Engineer: The target is a DUF7674 domain-containing protein from Rhodobacterales: MLTQFTLLDDLRATCPDFAPQIDAFVALYGPRPDLPLYLLMGDLVVTCSQRLAAGHEDGVQRLFDQIERWIATGDRYVHDLAIAGFLEDAQNANLHRGTAPADFLRFLGPRSARSWQHVQAFWTRGMPIPRE

The starting design is an antibody Fv: VH: EVQLQESGPSLVKPSQTLSLTCSVTGDSITSDDWSWIRKFPGNKLEYMGYISFTGSTNYHPSLKSRISITRDTSKNQHYLQLSSVTTEDTATYYCANGDLDYWGEGTLVTVSA VL: DIVLTQSPATLSVTPGDSVSLSCRASQSISTLLHWYQQKSHESPRLLIKYVDVRESGIPSRFSGSGSGTDFTLSINSVETEDFGMYFCQQDRYTPTTFGGGTKLEIK

A model of the two together, with the target as the first chain:
């Protein structure tokens, strides 16, 4: 089961394009058990936007596939991090570099797509984001 | 625990509209997506489509001209309508949630003259 | 549409045998591949999600492996309650599709 203590190693293994960025993050903030992973989610969103704008889709797809697995199979912390951290930041136009939030839609798996809609409804209509 | 139950007629004549109801208990239908799946004789499963928590729909392309999935949030029910049926629409019809981890019991619908 | 080809169509075994069921996708679906069991007169039951994550309450004799286009469901030491139909399902690409199924039956 993915936990906040195992997800970075999992991400390095499954998304090697992002491993240097993760290593730099760990070098800056730790090592420690309470790494500010929500900050990393924003950094990953910026990198996904930059890669997509440059036409490099394979690494972006791999990261979104891991976000899908985090939502579906992670513990409560990892689940919430994927949604309230990564997907929420992915909807923030200020983190995009030559893309828009809608450009990420085609990379979403089914649970990610549902969660994306809940996050979007929260910001536009004041609807609560459902919790499990 | 979420529970789903299909209901509707078990026999429909060709060219008519098949109409089924899925009743959901244990959760609000506004908190998930809701799917219809059918199983043909010979054990072939076909995903028919879903209605999202916002009320928007997505349908299998082969059914798009004949299918309608709707809901009534006050009754906590969602519905399947399939128009212009033929004997090839004979199947067991299931409702399920969006992730397909909660399924109803299924209801056999026979299309016969 | 993504075609999922399951093989064999039928496996005839005795209780205690170990078996592997194959599912092949017509193009890469990454790890968005799920396995269902359907016993006679029952609804489909989710066994394994995302290739290798057992659903709650599923016995450890069920396991999955694979990625991309080739996937396997393994049942170690088949029990009498395991006989029935097994389906793979993908939801990486719309529309969601199912494989044609493998029937596990008593020899």
């Amino acid at each position: 089961m993915l936990t906040q203590f195992t997800l970075l190693d999992d991400l390095r293994a499954t998304c090697p394009d992002f491993a240097p960025q993760i290593d730099a993050f760990v070098a800056l903030y730790g090592p420690r058990p309470d790494l500010p992973l929500y900050l990393l989610m924003g950094d990953l969103v910026v990198t996904c936007s930059q890669r997509l704008a440059a036409g490099h889709e394979d690494g972006v797809q791999r990261l979104f596939d891991q976000i899908e697995r985090w939502i579906a199979t992670g513990d409560r912390y990892v689940h919430d991090l994927a949604i309230a951290g990564f997907l929420e930041d992915a909807q923030n136009a200020n983190l995009h570099r030559g893309t828009a939030p809608a450009d990420f839609l085609r990379f979403l798996g089914p649970r990610s797509a549902r969660s994306w809609q809940h996050v979007q409804a929260f910001w536009t209509r004041g609807m609560p984001i459902p919790r499990e | 625990e979420v529970q789903l139950q299909e209901s509707g007629p078990s026999l429909v004549k060709p060219s008519q509209t098949l109409s089924l109801t899925c009743s959901v208990t244990g959760d609000s239908i506004t908190s998930d997506d809701w799917s219809w799946i059918r199983k043909f004789p010979g054990n072939k499963l076909e995903y028919m489509g879903y209605i999202s928590f916002t009320g928007s729909t997505n349908y299998h392309p082969s059914l798009k001209s004949r299918i309608s999935i709707t809901r009534d949030t006050s009754k906590n029910q969602h519905y399947l309508q399939l128009s212009s049926v033929t004997t090839e629409d004979t199947a067991t019809y299931y409702c399920a949630n969006g992730d397909l981890d909660y399924w109803g019991e299924g209801t056999l619908v026979t299309v016969s003259a | 549409d993504i075609v999922l080809t399951q093989s064999p169509a039928t496996l005839s075994v005795t209780p205690g045998d170990s078996v592997s069921l194959s599912c092949r996708a017509s193009q890469s679906i990454s790890t968005l591949l799920h396995w269902y069991q359907q016993k006679s007169h029952e609804s489909p039951r989710l066994l394994i999600k995302y290739v290798d994550v057992r659903e709650s309450g599923i016995p450890s004799r069920f396991s999955g492996s694979g990625s991309g286009t080739d996937f396997t469901l393994s049942i170690n030491s088949v029990e009498t309650e395991d006989f029935g139909m097994y389906f793979c399902q993908q939801d990486r690409y719309t529309p969601t599709t199912f494989g044609g199924g493998t029937k596990l039956e008593i020899k």

How does it sit?

Analyst: All structures and effects here are computed by a model that predicts and rates the interface, rather than measured. Numbering is sequential along each chain; binder residues carry VH or VL, and the rest are the target's.

The Fv covers two helical stretches. On one, VH Asp33, VH Asp99 and VH Asp101 form salt bridges with the Arg111/Arg114 pair, VH Phe53 lies against Arg114, Gln117 and His118, and VL Leu32 and VL Asp91 touch Pro110. On the other, VL Tyr50 meets Glu68 and Ala72, VL Asp52 pairs with Arg69, and VL Arg92 with Asp65.

Engineer: What does VH Phe53→Leu do?

Analyst: The modelled interaction gets weaker. The model cannot place this design reliably, so its contacts are unknown. Leucine may cover Arg114, Gln117 and His118 less well than the flat ring.

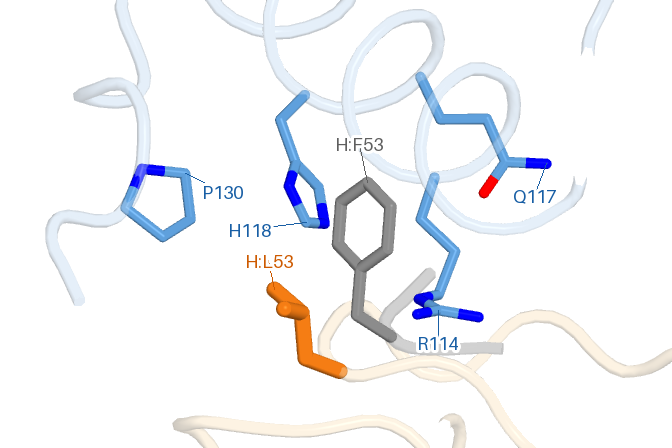
VH Phe53→Leu, old side chain gray and new orange, with target Arg114, Gln117, His118 and Pro130 in blue. In every panel, a dashed line is a polar contact in that particular model; the discussion ignores those that don't recur across predictions.

Engineer: And VH Phe53→Trp + VL Leu32→Ala?

Analyst: This design is far less likely to bind, by the model. No dependable arrangement emerges. Tryptophan might crowd the His118 site, or alanine might leave Pro110 uncovered, but the effects cannot be separated.

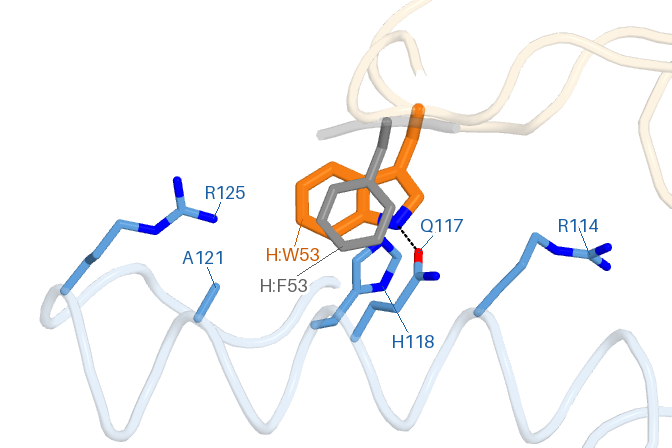
VH Phe53→Trp beside Arg114, Gln117, His118, Ala121 and Arg125.

Engineer: What about VL Tyr50→Met?

Analyst: The modelled interface improves, and this becomes the parent sequence, the base for further replacements. Tyrosine's hydrogen bond to Glu68 goes, but methionine keeps the backbone hydrogen bond to Arg69 and extends the packing from Glu68 and Ala72 to Arg69 and Thr73. Its flexible chain may follow the helix better. Arg111 also switches salt-bridge partner from VH Asp101 to VL Asp91.

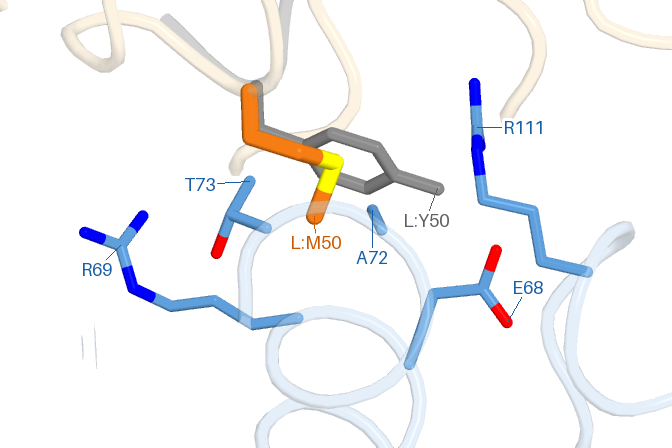
VL Tyr50→Met among Glu68, Arg69, Ala72, Thr73 and Arg111.

Engineer: How does VH Asp99→Ser fare?

Analyst: It is expected to be a much weaker binder than the parent sequence. Aspartate bridges both Arg111 and Arg114, whereas neutral serine hardly reaches them, suggesting that the charge matters. Arg114 also loses its contact with VH Phe53 and a salt bridge with VH Asp32.

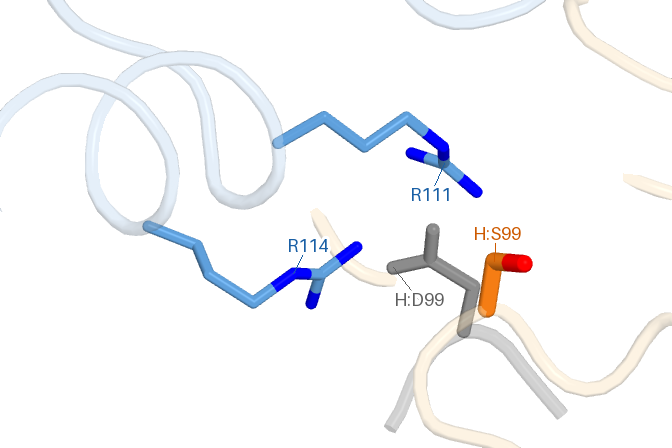
VH Asp99→Ser with Arg111 and Arg114.

Engineer: What follows from VH Asp33→Trp + VH Phe53→His?

Analyst: The pair is predicted to destabilize the complex greatly. Tryptophan still touches Arg114 but brings no negative charge. Histidine hydrogen-bonds to His118 yet loses the contact with Arg114. Poorer support for that arginine is a plausible cause, through either replacement.

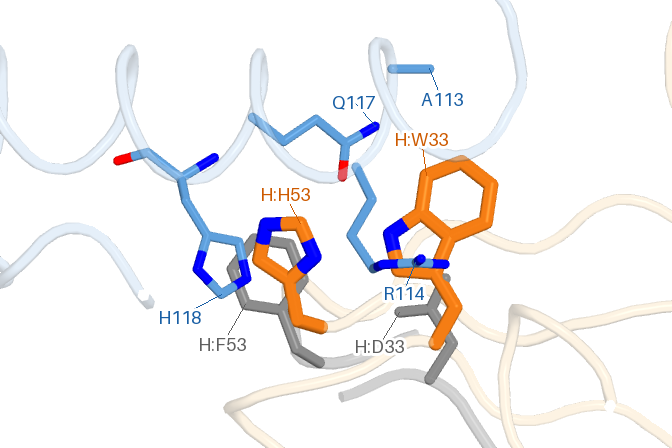
VH Asp33→Trp + VH Phe53→His near Ala113, Arg114, Gln117 and His118.

Engineer: And VL Met50→Thr?

Analyst: The modelled interface deteriorates sharply. There is no trustworthy placement to inspect, but short, branched threonine probably cannot span Glu68, Arg69, Ala72 and Thr73 as methionine does.

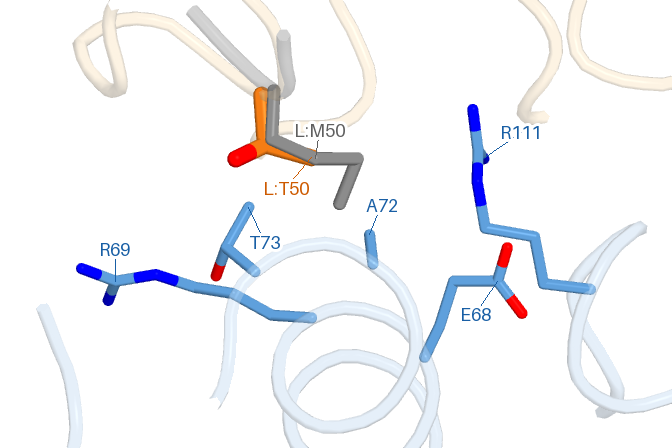
VL Met50→Thr beside Glu68, Arg69, Ala72 and Thr73.

Engineer: What happens with VH Phe53→Tyr + VH Gly98→Asp?

Analyst: Binding is less likely, by the model, so the parent sequence stays. Aspartate adds a salt bridge to Arg114, which glycine only grazes, while tyrosine keeps His118 but loses Arg114 and Gln117. The lost packing may outweigh the new bridge, though neither replacement is seen alone.

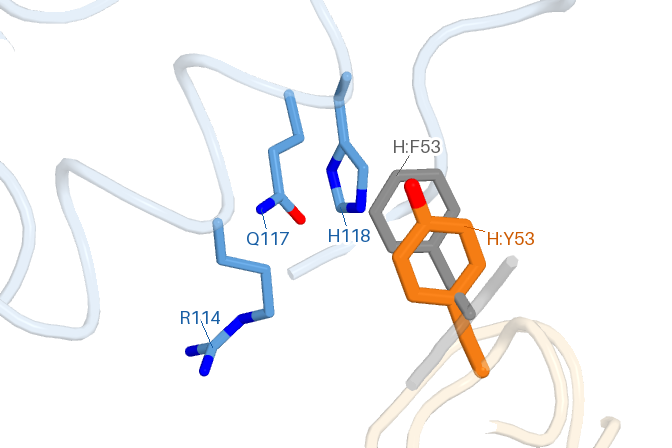
VH Phe53→Tyr with Arg114, Gln117 and His118.

Engineer: How about VL Leu32→Phe + VL Val53→Thr?

Analyst: This design is expected to be a stronger binder, and both replacements carry forward. Leucine touches Glu68 and Pro110 in the parent sequence; phenylalanine adds Asp65 and Gly109, perhaps filling space between the helical stretches. Threonine meets Thr73 as valine does. Elsewhere, VL Lys49 gains a hydrogen bond to the Ala72 backbone and VL Arg92 a salt bridge to Asp65, while VL Met50 loses its backbone bond to Arg69. The credit belongs to the pair.

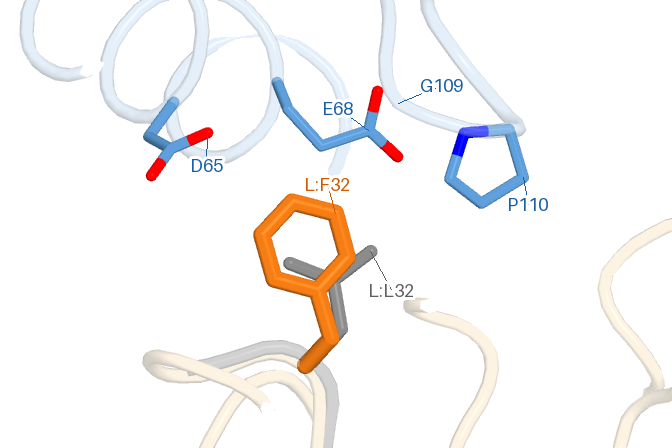
VL Leu32→Phe among Asp65, Glu68, Gly109 and Pro110.

Engineer: And VH Ser31→Thr + VL Thr53→Ser?

Analyst: The modelled interaction gets stronger, so both join the parent sequence. The contacts do not explain why: before and after, VH position 31 only brushes His118 and VL position 53 rests against Thr73.

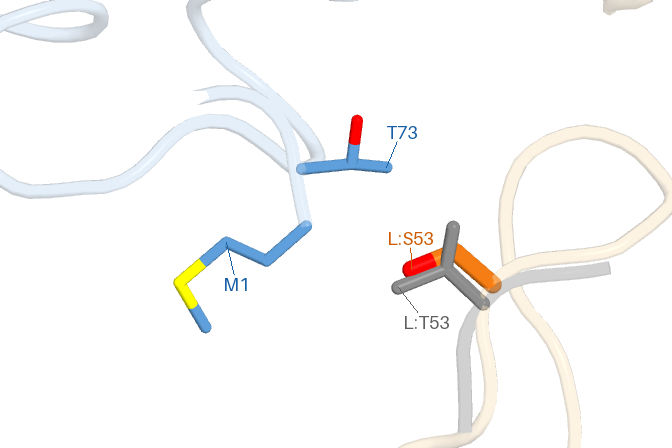
VL Thr53→Ser near target Met1 and Thr73.

Engineer: What does VL Thr31→Ile do?

Analyst: It is predicted to stabilize the complex and is kept. Threonine has no consistent target contact, whereas isoleucine lies against Asp65 and Arg69, and VL Met50 gains contact with Glu68. Charged side chains have nonpolar carbon stems, which isoleucine probably covers.

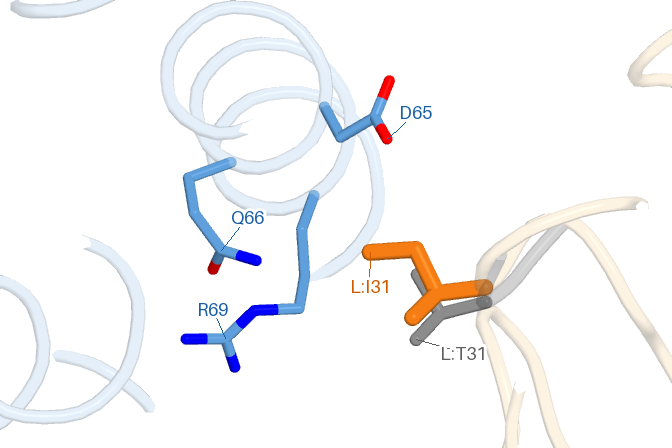
VL Thr31→Ile beside Asp65, Gln66 and Arg69.

Engineer: What about VH Asp32→Asn?

Analyst: The modelled interaction is essentially unchanged, and the parent sequence keeps aspartate. The salt bridge to Arg114 gives way to glancing contact with Arg114 and Glu132, so this particular bridge seems dispensable.

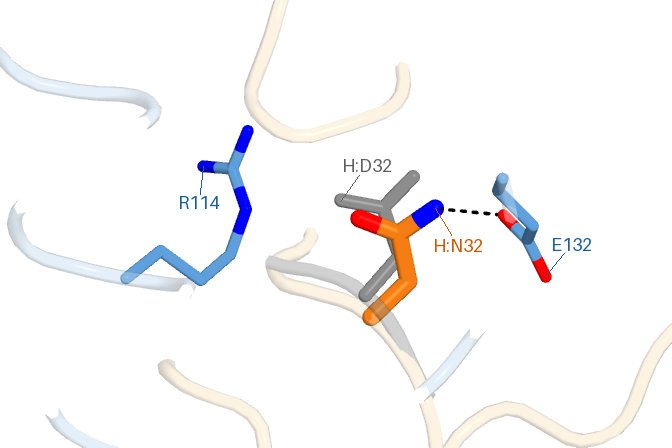
VH Asp32→Asn with Arg114 and Glu132.

Engineer: And VH Asp99→Tyr?

Analyst: A weaker binder is expected. Tyrosine lies against Arg111 and Arg114 but forms neither salt bridge. Together with the serine result, this suggests that the site needs negative charge, which bulk does not fully replace.

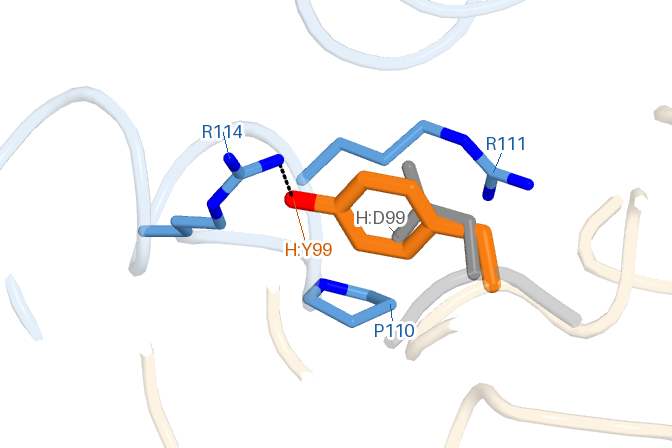
VH Asp99→Tyr near Pro110, Arg111 and Arg114.

Engineer: How does VL Met50→Tyr + VL Asp91→Trp fare?

Analyst: The modelled interaction gets much weaker. Tyrosine hydrogen-bonds to Glu68 and Arg111 but gives up Arg69 and Thr73. Tryptophan retains Pro110 and loses the salt bridge to Arg111, which pairs with VH Asp101 instead. Either loss could contribute, and the new bonds apparently do not compensate.

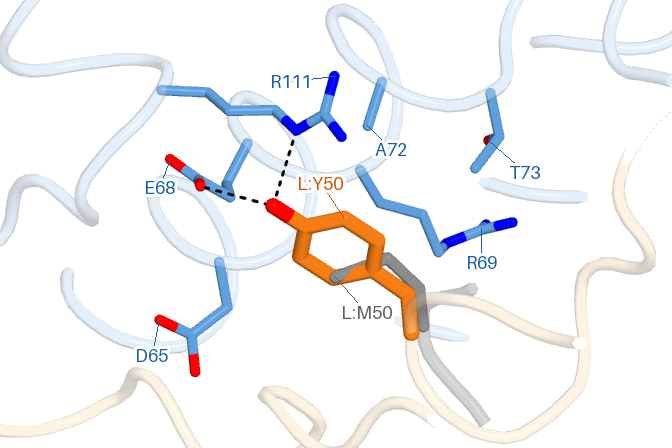
VL Met50→Tyr among Glu68, Arg69, Ala72, Thr73 and Arg111.

Engineer: What happens with VH Asp32→Asn + VH Asp33→His?

Analyst: By the model, this design is far less likely to bind. Both salt bridges to Arg114 disappear, although histidine still touches it and hydrogen-bonds to Gln117. VH Phe53 also loses Arg114, and VL Ile31 loses Asp65. Since VH Asp32→Asn alone is tolerated, the cause is probably replacing VH Asp33, or removing both charges together.

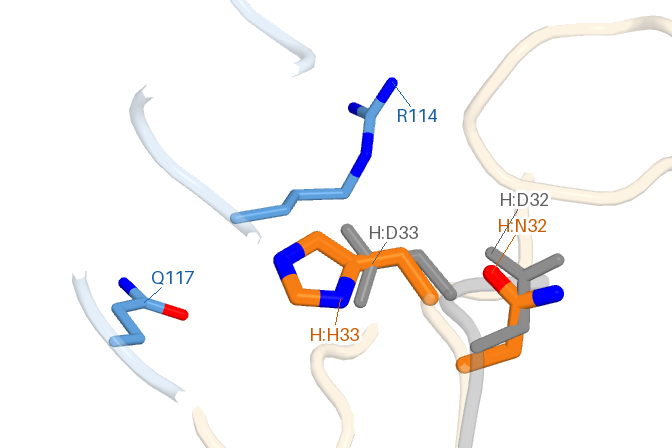
VH Asp32→Asn + VH Asp33→His beside Arg114 and Gln117.

Engineer: And VH Thr31→Ser?

Analyst: The modelled interface holds about level, and the parent sequence stays. Threonine, which now rests against Pro130, gives way to a serine that skims His118. Its extra methyl group seems to matter little here.

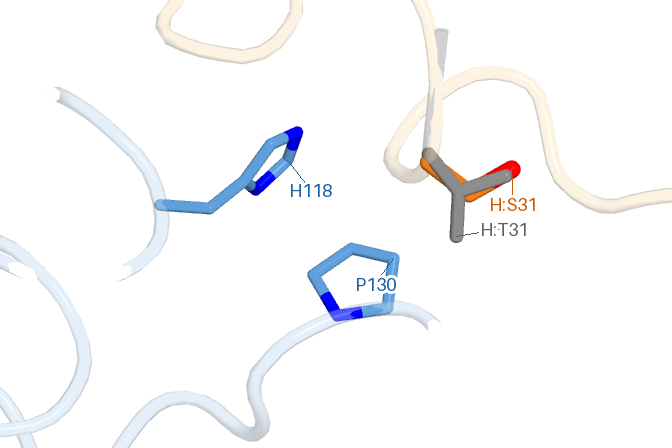
VH Thr31→Ser with His118 and Pro130.

Engineer: Which design is best overall?

Analyst: The one carrying VH Ser31→Thr + VL Thr31→Ile + VL Leu32→Phe + VL Tyr50→Met + VL Val53→Ser. It is expected to be a much stronger binder than the start, and its interface is confidently predicted.

Its sequence is: VH: EVQLQESGPSLVKPSQTLSLTCSVTGDSITTDDWSWIRKFPGNKLEYMGYISFTGSTNYHPSLKSRISITRDTSKNQHYLQLSSVTTEDTATYYCANGDLDYWGEGTLVTVSA VL: DIVLTQSPATLSVTPGDSVSLSCRASQSISIFLHWYQQKSHESPRLLIKMVDSRESGIPSRFSGSGSGTDFTLSINSVETEDFGMYFCQQDRYTPTTFGGGTKLEIK

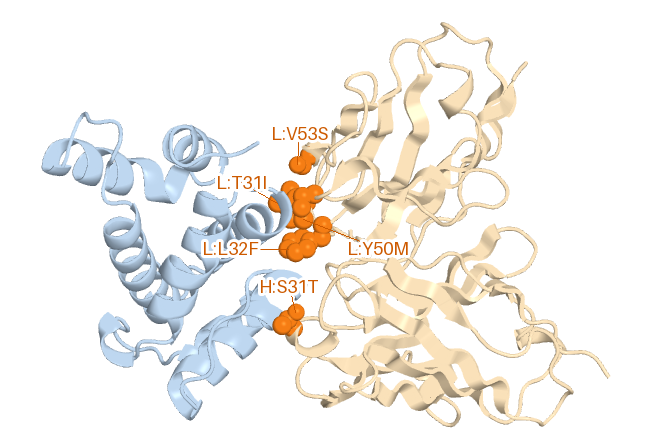
The final complex, target pale blue and binder pale orange, with side chains that differ from the start as orange spheres.

Engineer: What does this target want from a binder?

Analyst: Around Arg111 and Arg114, the predictions favor negative charge, most clearly VH Asp99 and probably VH Asp33 and VL Asp91, which change only in paired designs. Beside them they favor VH Phe53, whose ring spans Arg114, Gln117 and His118.

Along Asp65 to Thr73 and across to Pro110, they favor nonpolar side chains with enough reach: VL Ile31, VL Met50 and, on paired evidence, VL Phe32. A small residue at VL position 53 suffices against Thr73, while VH positions 31 and 32 each tolerate a conservative replacement.

They disfavor neutralizing the central aspartates, exchanging VH Phe53, or putting threonine or tyrosine at VL position 50. An added hydrogen bond or salt bridge is no assurance of better predicted binding when existing packing or charge pairing is lost.